A phenylalanine marks one end of a β-strand on the acyl-CoA thioesterase YbgC, offering an aromatic surface beside backbone groups that another strand can pair with. YbgC is the target here, and the binder is a 64-residue miniprotein. All structures and binding effects below come from computation, and none has been tested at the bench.

Target sequence: MSDAMPANAGNPFQWPVRVYWEDTDAGGVVYHASYLRFMERARSEWLRAMGINQSLVKESTGLAFLVREMQIDFLRAALLDDELSVSVEIKERRAASILFAQTIRRADGAELIRAKVRVACVDIHRMRPVQIPADLIPGLPPKN

Starting binder: MSLRLTIKFDFDIDDGFTVAVNVVSKNGETRSVPSKRYGKDDDNYYKDFLEDFVKDFLKDFLKN

In silico complex, binder last:
Amino acid sequence: MSDAMPANAGNPFQWPVRVYWEDTDAGGVVYHASYLRFMERARSEWLRAMGINQSLVKESTGLAFLVREMQIDFLRAALLDDELSVSVEIKERRAASILFAQTIRRADGAELIRAKVRVACVDIHRMRPVQIPADLIPGLPPKN
Amino acid sequence: MSLRLTIKFDFDIDDGFTVAVNVVSKNGETRSVPSKRYGKDDDNYYKDFLEDFVKDFLKDFLKN
Repeated sequence: MSDAMPANAGNPFQWPVRVYWEDTDAGGVVYHASYLRFMERARSEWLRAMGINQSLVKESTGLAFLVREMQIDFLRAALLDDELSVSVEIKERRAASILFAQTIRRADGAELIRAKVRVACVDIHRMRPVQIPADLIPGLPPKN
Repeated sequence: MSLRLTIKFDFDIDDGFTVAVNVVSKNGETRSVPSKRYGKDDDNYYKDFLEDFVKDFLKDFLKN
């Protein structure tokens, strides 16, 4: 957790994950879905590091960030007891969405997962994308 | 294990959403999984999708 919020491509936010049995099949190989959970946790911790309480935002504004699209490359498997680092980097900001780039690396440097995740700001009562309020997330890059 | 997964969520559906999944295997073959509709669950739709995805079709799909 060396950087709370990336300002450029040099030092993206990182979140540590230890692999436990619950993440793996009986042979100790991480389930494909577990990586999606690791990436979601990292995005949540990225928001928390910026001072954002997601439940409070939902309660006070009726807005939530929902995944609209994912592209995930599964390059190598993680195993039980592996120490992983999950990155979070903003690649693109649009009016109503943010494109994240995320990687998962093992402690030995091996790249296991490479992903792009598009998250939309949504009015949860109408289930429609809405513009991200200007002051909701501090430090977001300019639109487009 | 070179696998590419693309998932799209379509929230334009009344009281729910659909998910479309495309899988590209390491030999470049592409398969589309039939779209599946999920009921709304404001707190857990994401988790319910992951459970279904792992158990119902990604696991079976990767057996081939």

That phenylalanine is the target's F74. The binder's first strand initially runs alongside it, with L3, L5, I7 and F9 forming backbone hydrogen bonds to target F74, I72, M70 and R68, respectively. The binder's helix rests against target H32, A33, L36 and R37. Each variant is compared with its parent, the best design up to that point.

The first variant combines R4Y, I7Y and K8Y in the strand with V54K in the helix, and predicted binding is reduced. In the parent, R4 forms a salt bridge with target D73, I7 and K8 lie against target M70 and E69, and V54 meets target A33. The variant cannot be placed reliably, so its contacts are unknown and no single substitution can be blamed. It is set aside.

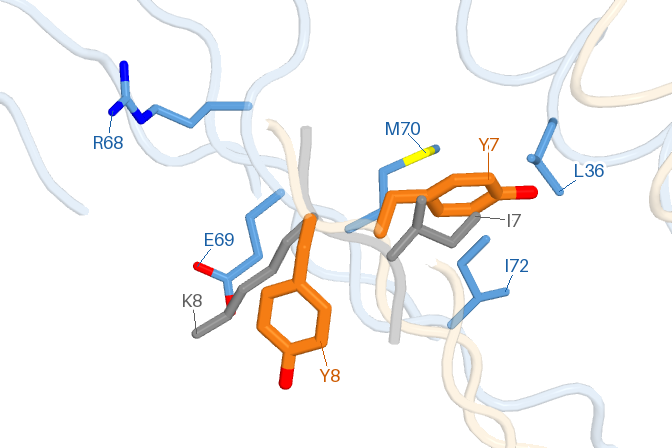
I7Y and K8Y laid onto the parent's pose near target R68, E69 and M70, with old side chains gray, new ones orange and target residues blue. Each close-up shows one of several predicted models, with close polar atoms joined by dashes; some don't hold up in repeat predictions, and the text doesn't count them.

F11T, toward the end of the pairing strand, leaves predicted binding essentially unchanged. The phenylalanine lies against target L66 and M127, whereas the small threonine only grazes R68 and M127. The binder repositions, losing the salt bridge from its D43 to target K58. These losses do not explain the neutral result, and the parent stays.

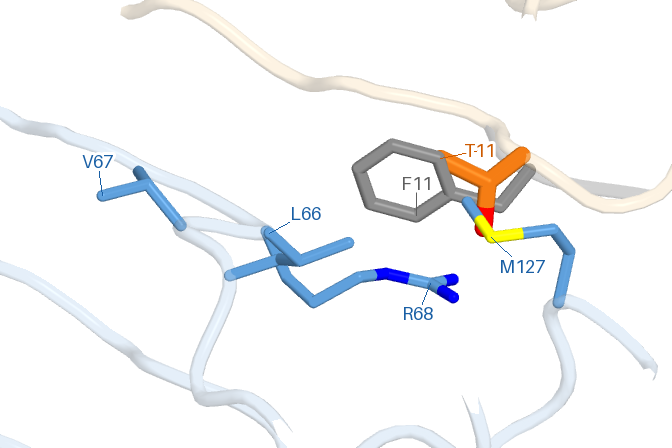
F11T beside target L66, R68 and M127.

With T6Q in the strand and D43R, Y45L and L50V in the helix, predicted binding is again about the same. The longer Q6 hydrogen-bonds to target Q71, and R43 trades the K58 salt bridge for contact with target M127. Meanwhile, position 45 lets go of target L66, and position 50 of L36 and R37. Gains and losses may cancel, and none of the substitutions is kept.

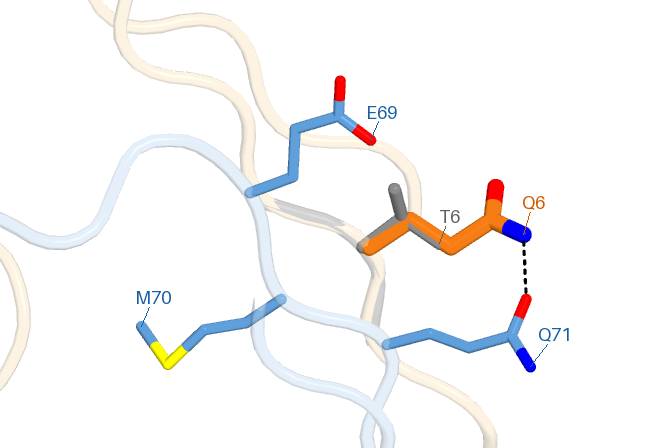
T6Q beside target E69, M70 and Q71.

Y46I, in the helix, makes no appreciable difference to predicted binding. The tyrosine reaches target E40 and V67, while isoleucine settles against L66, and binder E51 and V54 pick up target R37 and L36. The helix seems able to compensate in this background. Y46 remains.

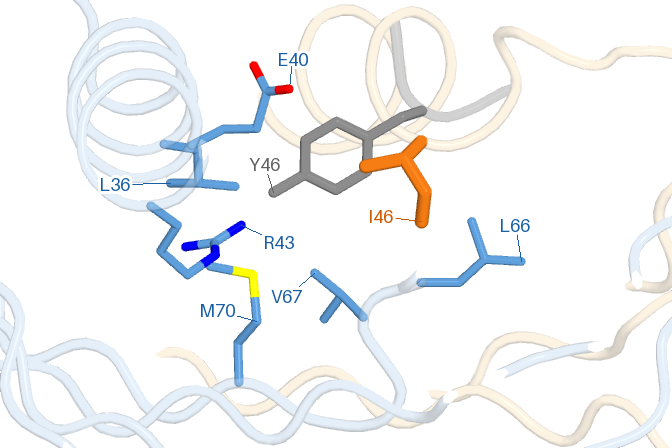
Y46I among target L36, E40, L66 and V67.

Together, L3F in the strand and D43V in the helix are predicted to stabilize the complex. F3 keeps the leucine's backbone pairing and contact with target F74, and its larger ring also reaches target H32, plausibly a good match for two aromatic neighbors. V43 exchanges the K58 salt bridge for nonpolar contact with target M127. As the binder resettles, its K47 pairs with target E40. The credit cannot be divided, and both substitutions enter the new parent.

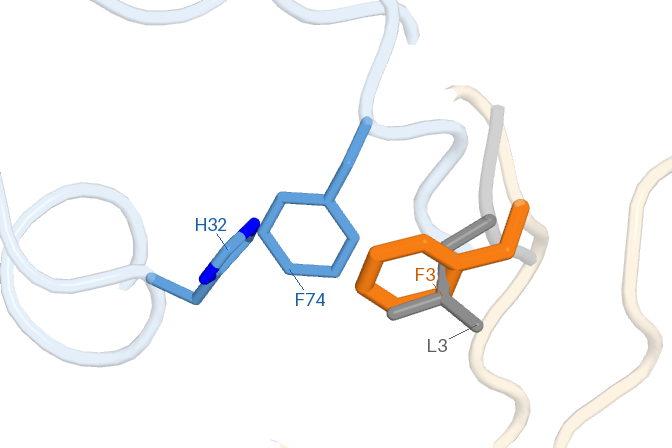
L3F with target H32 and F74.

Predicted binding is unchanged by S2D and R4K, near the binder's N-terminus. Position 2 swaps contact with target L75 for a backbone hydrogen bond to F74. K4 still touches target D73, but lacks the arginine's salt bridge to it and hydrogen bond to Q71. New contacts from binder M1 and T6 may make up the difference. The parent is retained.

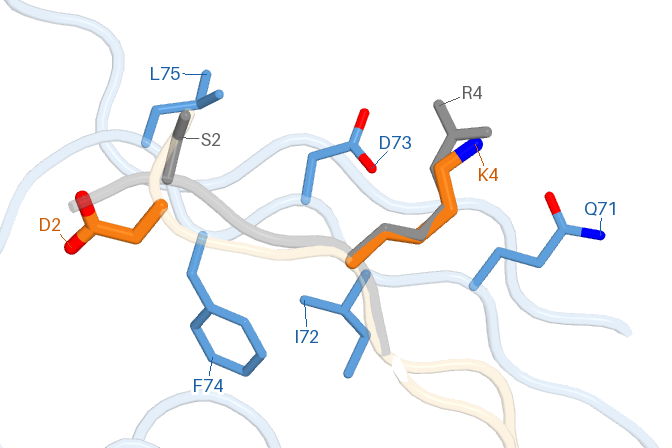
R4K and S2D along target Q71, D73, F74 and L75.

V54L has a neutral predicted effect. Both side chains rest on target A33 from the binder's helix, so the extra carbon apparently finds nothing new to cover. Valine stays.

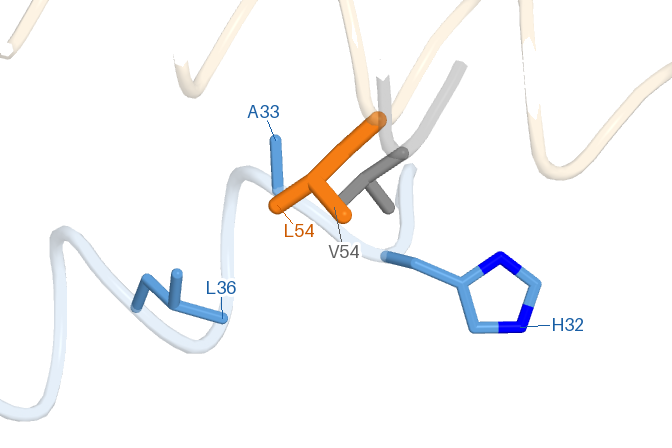
V54L near target H32, A33 and L36.

K40R, in the loop before the helix, improves predicted binding and is carried forward. Lysine brushes target M127, and arginine just as lightly brushes H125, while binder R4 gains contact with target D73. Arginine keeps the charge and offers more hydrogen-bond donors, but such faint contacts do not clearly account for the gain.

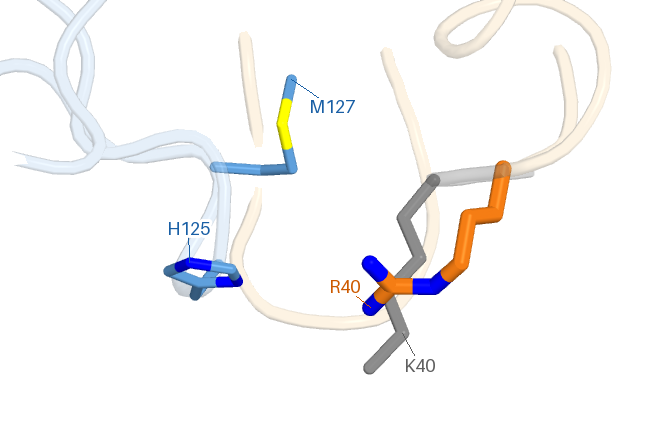
K40R near target H125 and M127.

L58F, late in the helix, is predicted to destabilize the complex. Both residues contact target H32 and F74, so the ring adds no partner, and binder R4 loses its close contact with target D73. Since binder F3 already meets the same two target residues, a second ring may crowd the spot. Leucine is kept.

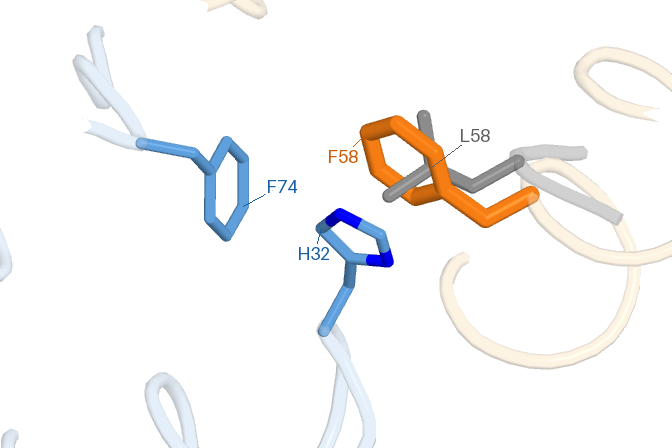
L58F against target H32 and F74.

The next variant joins F11Y in the strand to Y45N, V54L and K55E in the helix, and predicted binding is improved. Y11 preserves the contacts with target L66 and M127, adds V67 and V122, and hydrogen-bonds to the V67 backbone, which a phenylalanine side chain cannot do. L54 moves from target A33 and L36 to H32, while N45 and E55 make no lasting contact. Binder R40 gains a hydrogen bond to the backbone of target I124.

The tyrosine is a plausible contributor, especially as V54L was neutral alone, but it has not been isolated. All four substitutions pass to the new parent.

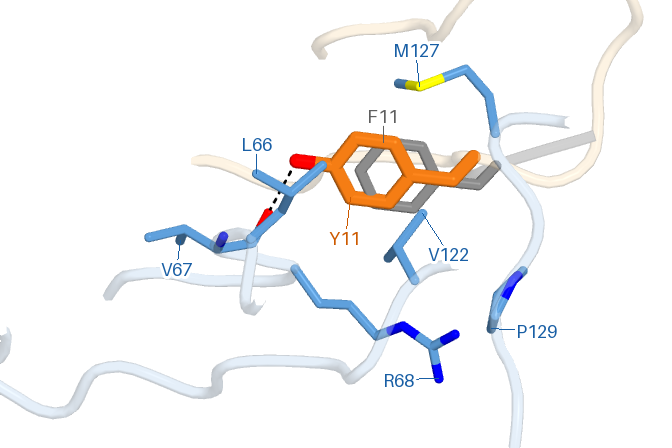
F11Y among target L66, V67, V122 and M127.

Y11P sharply reduces predicted binding and is discarded. The tyrosine's hydrogen bond and contacts with target L66, V67, V122 and M127 vanish, leaving proline against R68 alone. Binder R40 also loses its bond to target I124. Threonine was tolerated here in an earlier parent, so losing the ring may be only part of the cost: proline has no backbone NH and tends to distort strands.

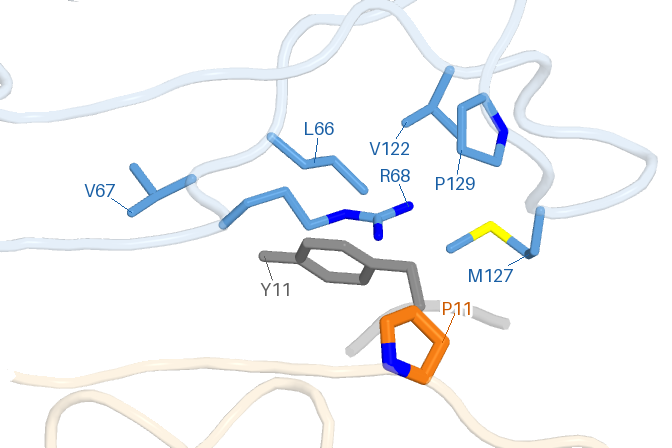
Y11P with target L66, V67, R68 and M127.

A20T in the second strand and N27D in a loop lower predicted binding. Neither position holds onto the target before or after. Elsewhere, binder D48 gains a salt bridge to target R37 and Y11 loses target V122. An indirect effect on the fold is possible, but the contacts give no clear cause. Both are dropped.

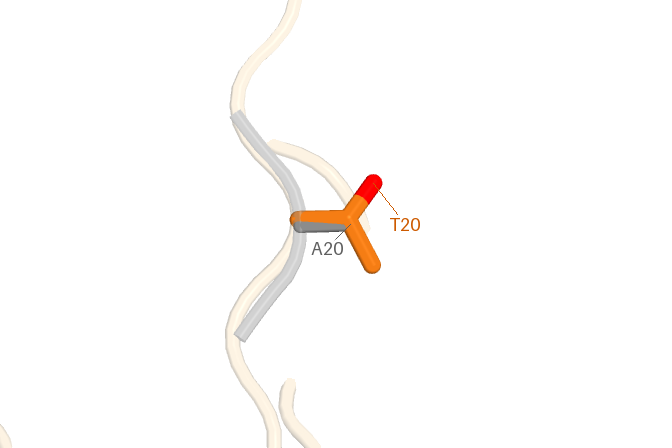
A20T, with no target residue close enough to be drawn.

F17V, also in the second strand, is predicted to stabilize the complex. The phenylalanine only skims target M127, and valine is out of reach. Binder R4 gains a hydrogen bond to target Q71, F9 gains one to R68, and Y11 trades V122 for R68, although R40 loses its hold on target I124 and M127. Valine favors β-structure and may help the pairing strand sit better. This variant becomes the parent.

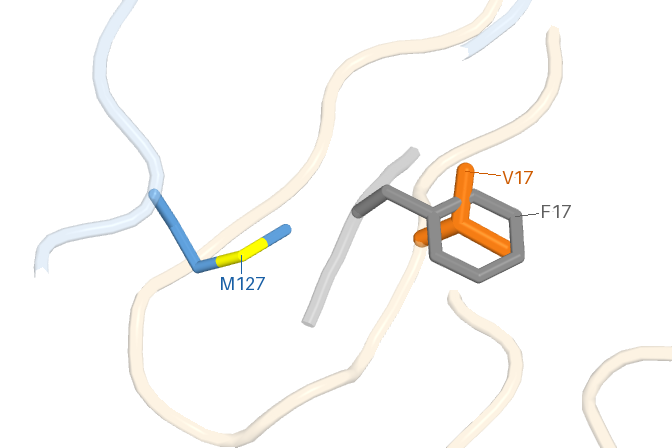
F17V near target M127.

Predicted binding falls with I13P, in the loop after the first strand. Isoleucine leans on target R126, whereas proline makes only glancing contact with R126 and M127. The newly gained hydrogen bonds from binder R4 and F9 disappear, suggesting that a stiffer loop disturbs the adjoining strand. A new salt bridge from binder E51 to target R37 is not enough, and I13 stays.

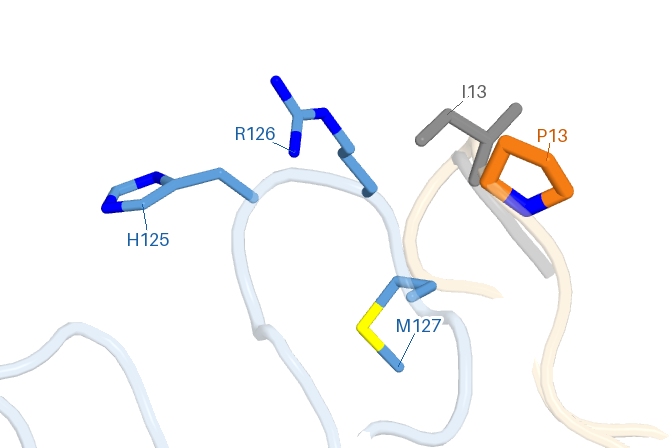
I13P beside target H125, R126 and M127.

S2P and V33S in loops, with N44D in the helix, improve predicted binding. Serine's contact with target L75 gives way to a light touch of proline on F74 and L75, and positions 33 and 44 remain off the interface. The contacts do not explain the gain, though proline might steady the terminus and aspartate suits the start of a helix. All three are adopted.

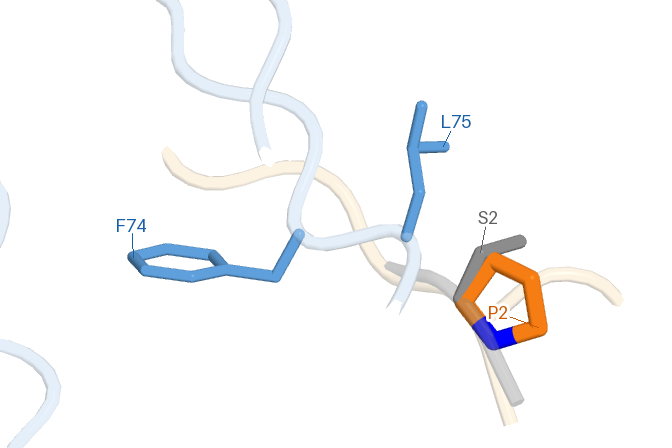
S2P next to target F74 and L75.

Combining I7F and D12L in the strand, I13L in the loop and L54I in the helix is predicted to destabilize the complex greatly. F7 keeps its backbone pairing with target M70 and adds side-chain contact with L36, V67 and M70. L12 loses a faint contact with target M127, L13 trades R126 for a backbone hydrogen bond to R128, and I54 adds F74 to H32.

However, binder L5, F9 and Y11 lose contact with target I72, M70 and V67, respectively. The ring at position 7 may displace its neighbors, though any of the substitutions could contribute. The variant is rejected.

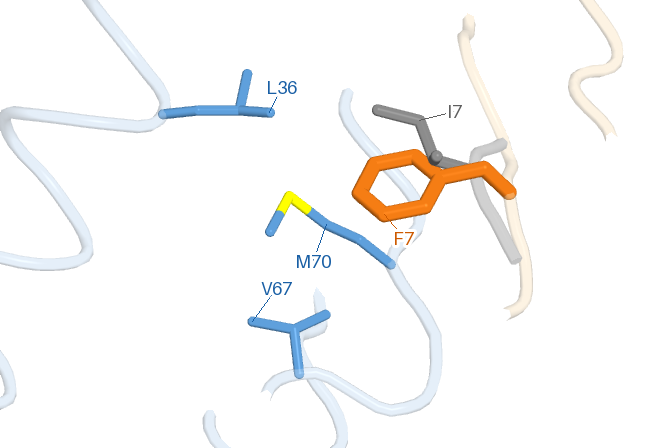
I7F among target L36, V67 and M70.

Y46I, tried again in the current parent, now reduces predicted binding. Tyrosine here only grazes target L36, and isoleucine finds no steady partner. Binder I13 loses target R126, and E51 loses a hydrogen bond to the backbone of target A33. Because the same substitution was neutral earlier, its effect appears to depend on the surrounding residues. Tyrosine is retained.

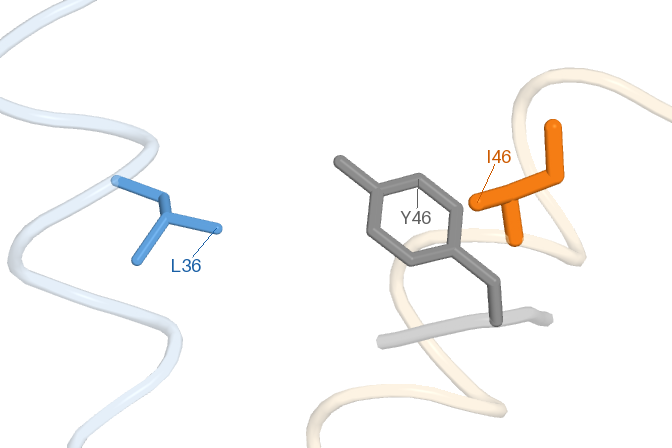
Y46I near target L36.

The best design overall is therefore the variant that introduced S2P, V33S and N44D. It also inherits L3F, F11Y, F17V, K40R, D43V, Y45N, V54L and K55E. Its interface is modelled with confidence, and its predicted binding is far better than that of the starting binder.

Final binder: MPFRLTIKFDYDIDDGVTVAVNVVSKNGETRSSPSKRYGRDDVDNYKDFLEDFLEDFLKDFLKN

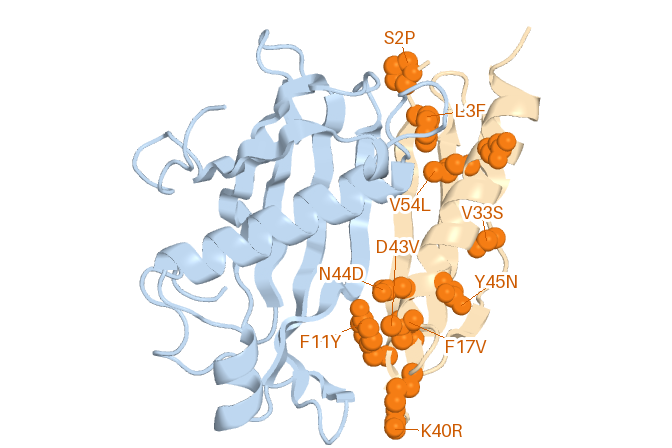
The whole final complex, with the target pale blue, the binder pale orange and side chains that differ from the start as orange spheres.

For this target, the predictions favor a binder strand paired with target R68 through F74 by positions 3, 5, 7 and 9. The favored design has an aromatic F3 reaching target H32 and F74, nonpolar L5, I7 and F9 along the strand, and Y11 covering target L66 and M127 while hydrogen-bonding to the V67 backbone. Positively charged R4 and K8 face target D73 and E69, and I13 rests on target R126. From the helix, K47 meets target A33 and R37, leucines at 50 and 54 cover target L36 and H32, and E51 hydrogen-bonds to target H32 and A33.

Away from close contact, the predictions prefer R40 and V17 and, in the later background, Y46. They disfavor proline at 11 or 13 and phenylalanine at 58. Aromatic residues at 7 also call for caution, although they were tried only alongside other substitutions.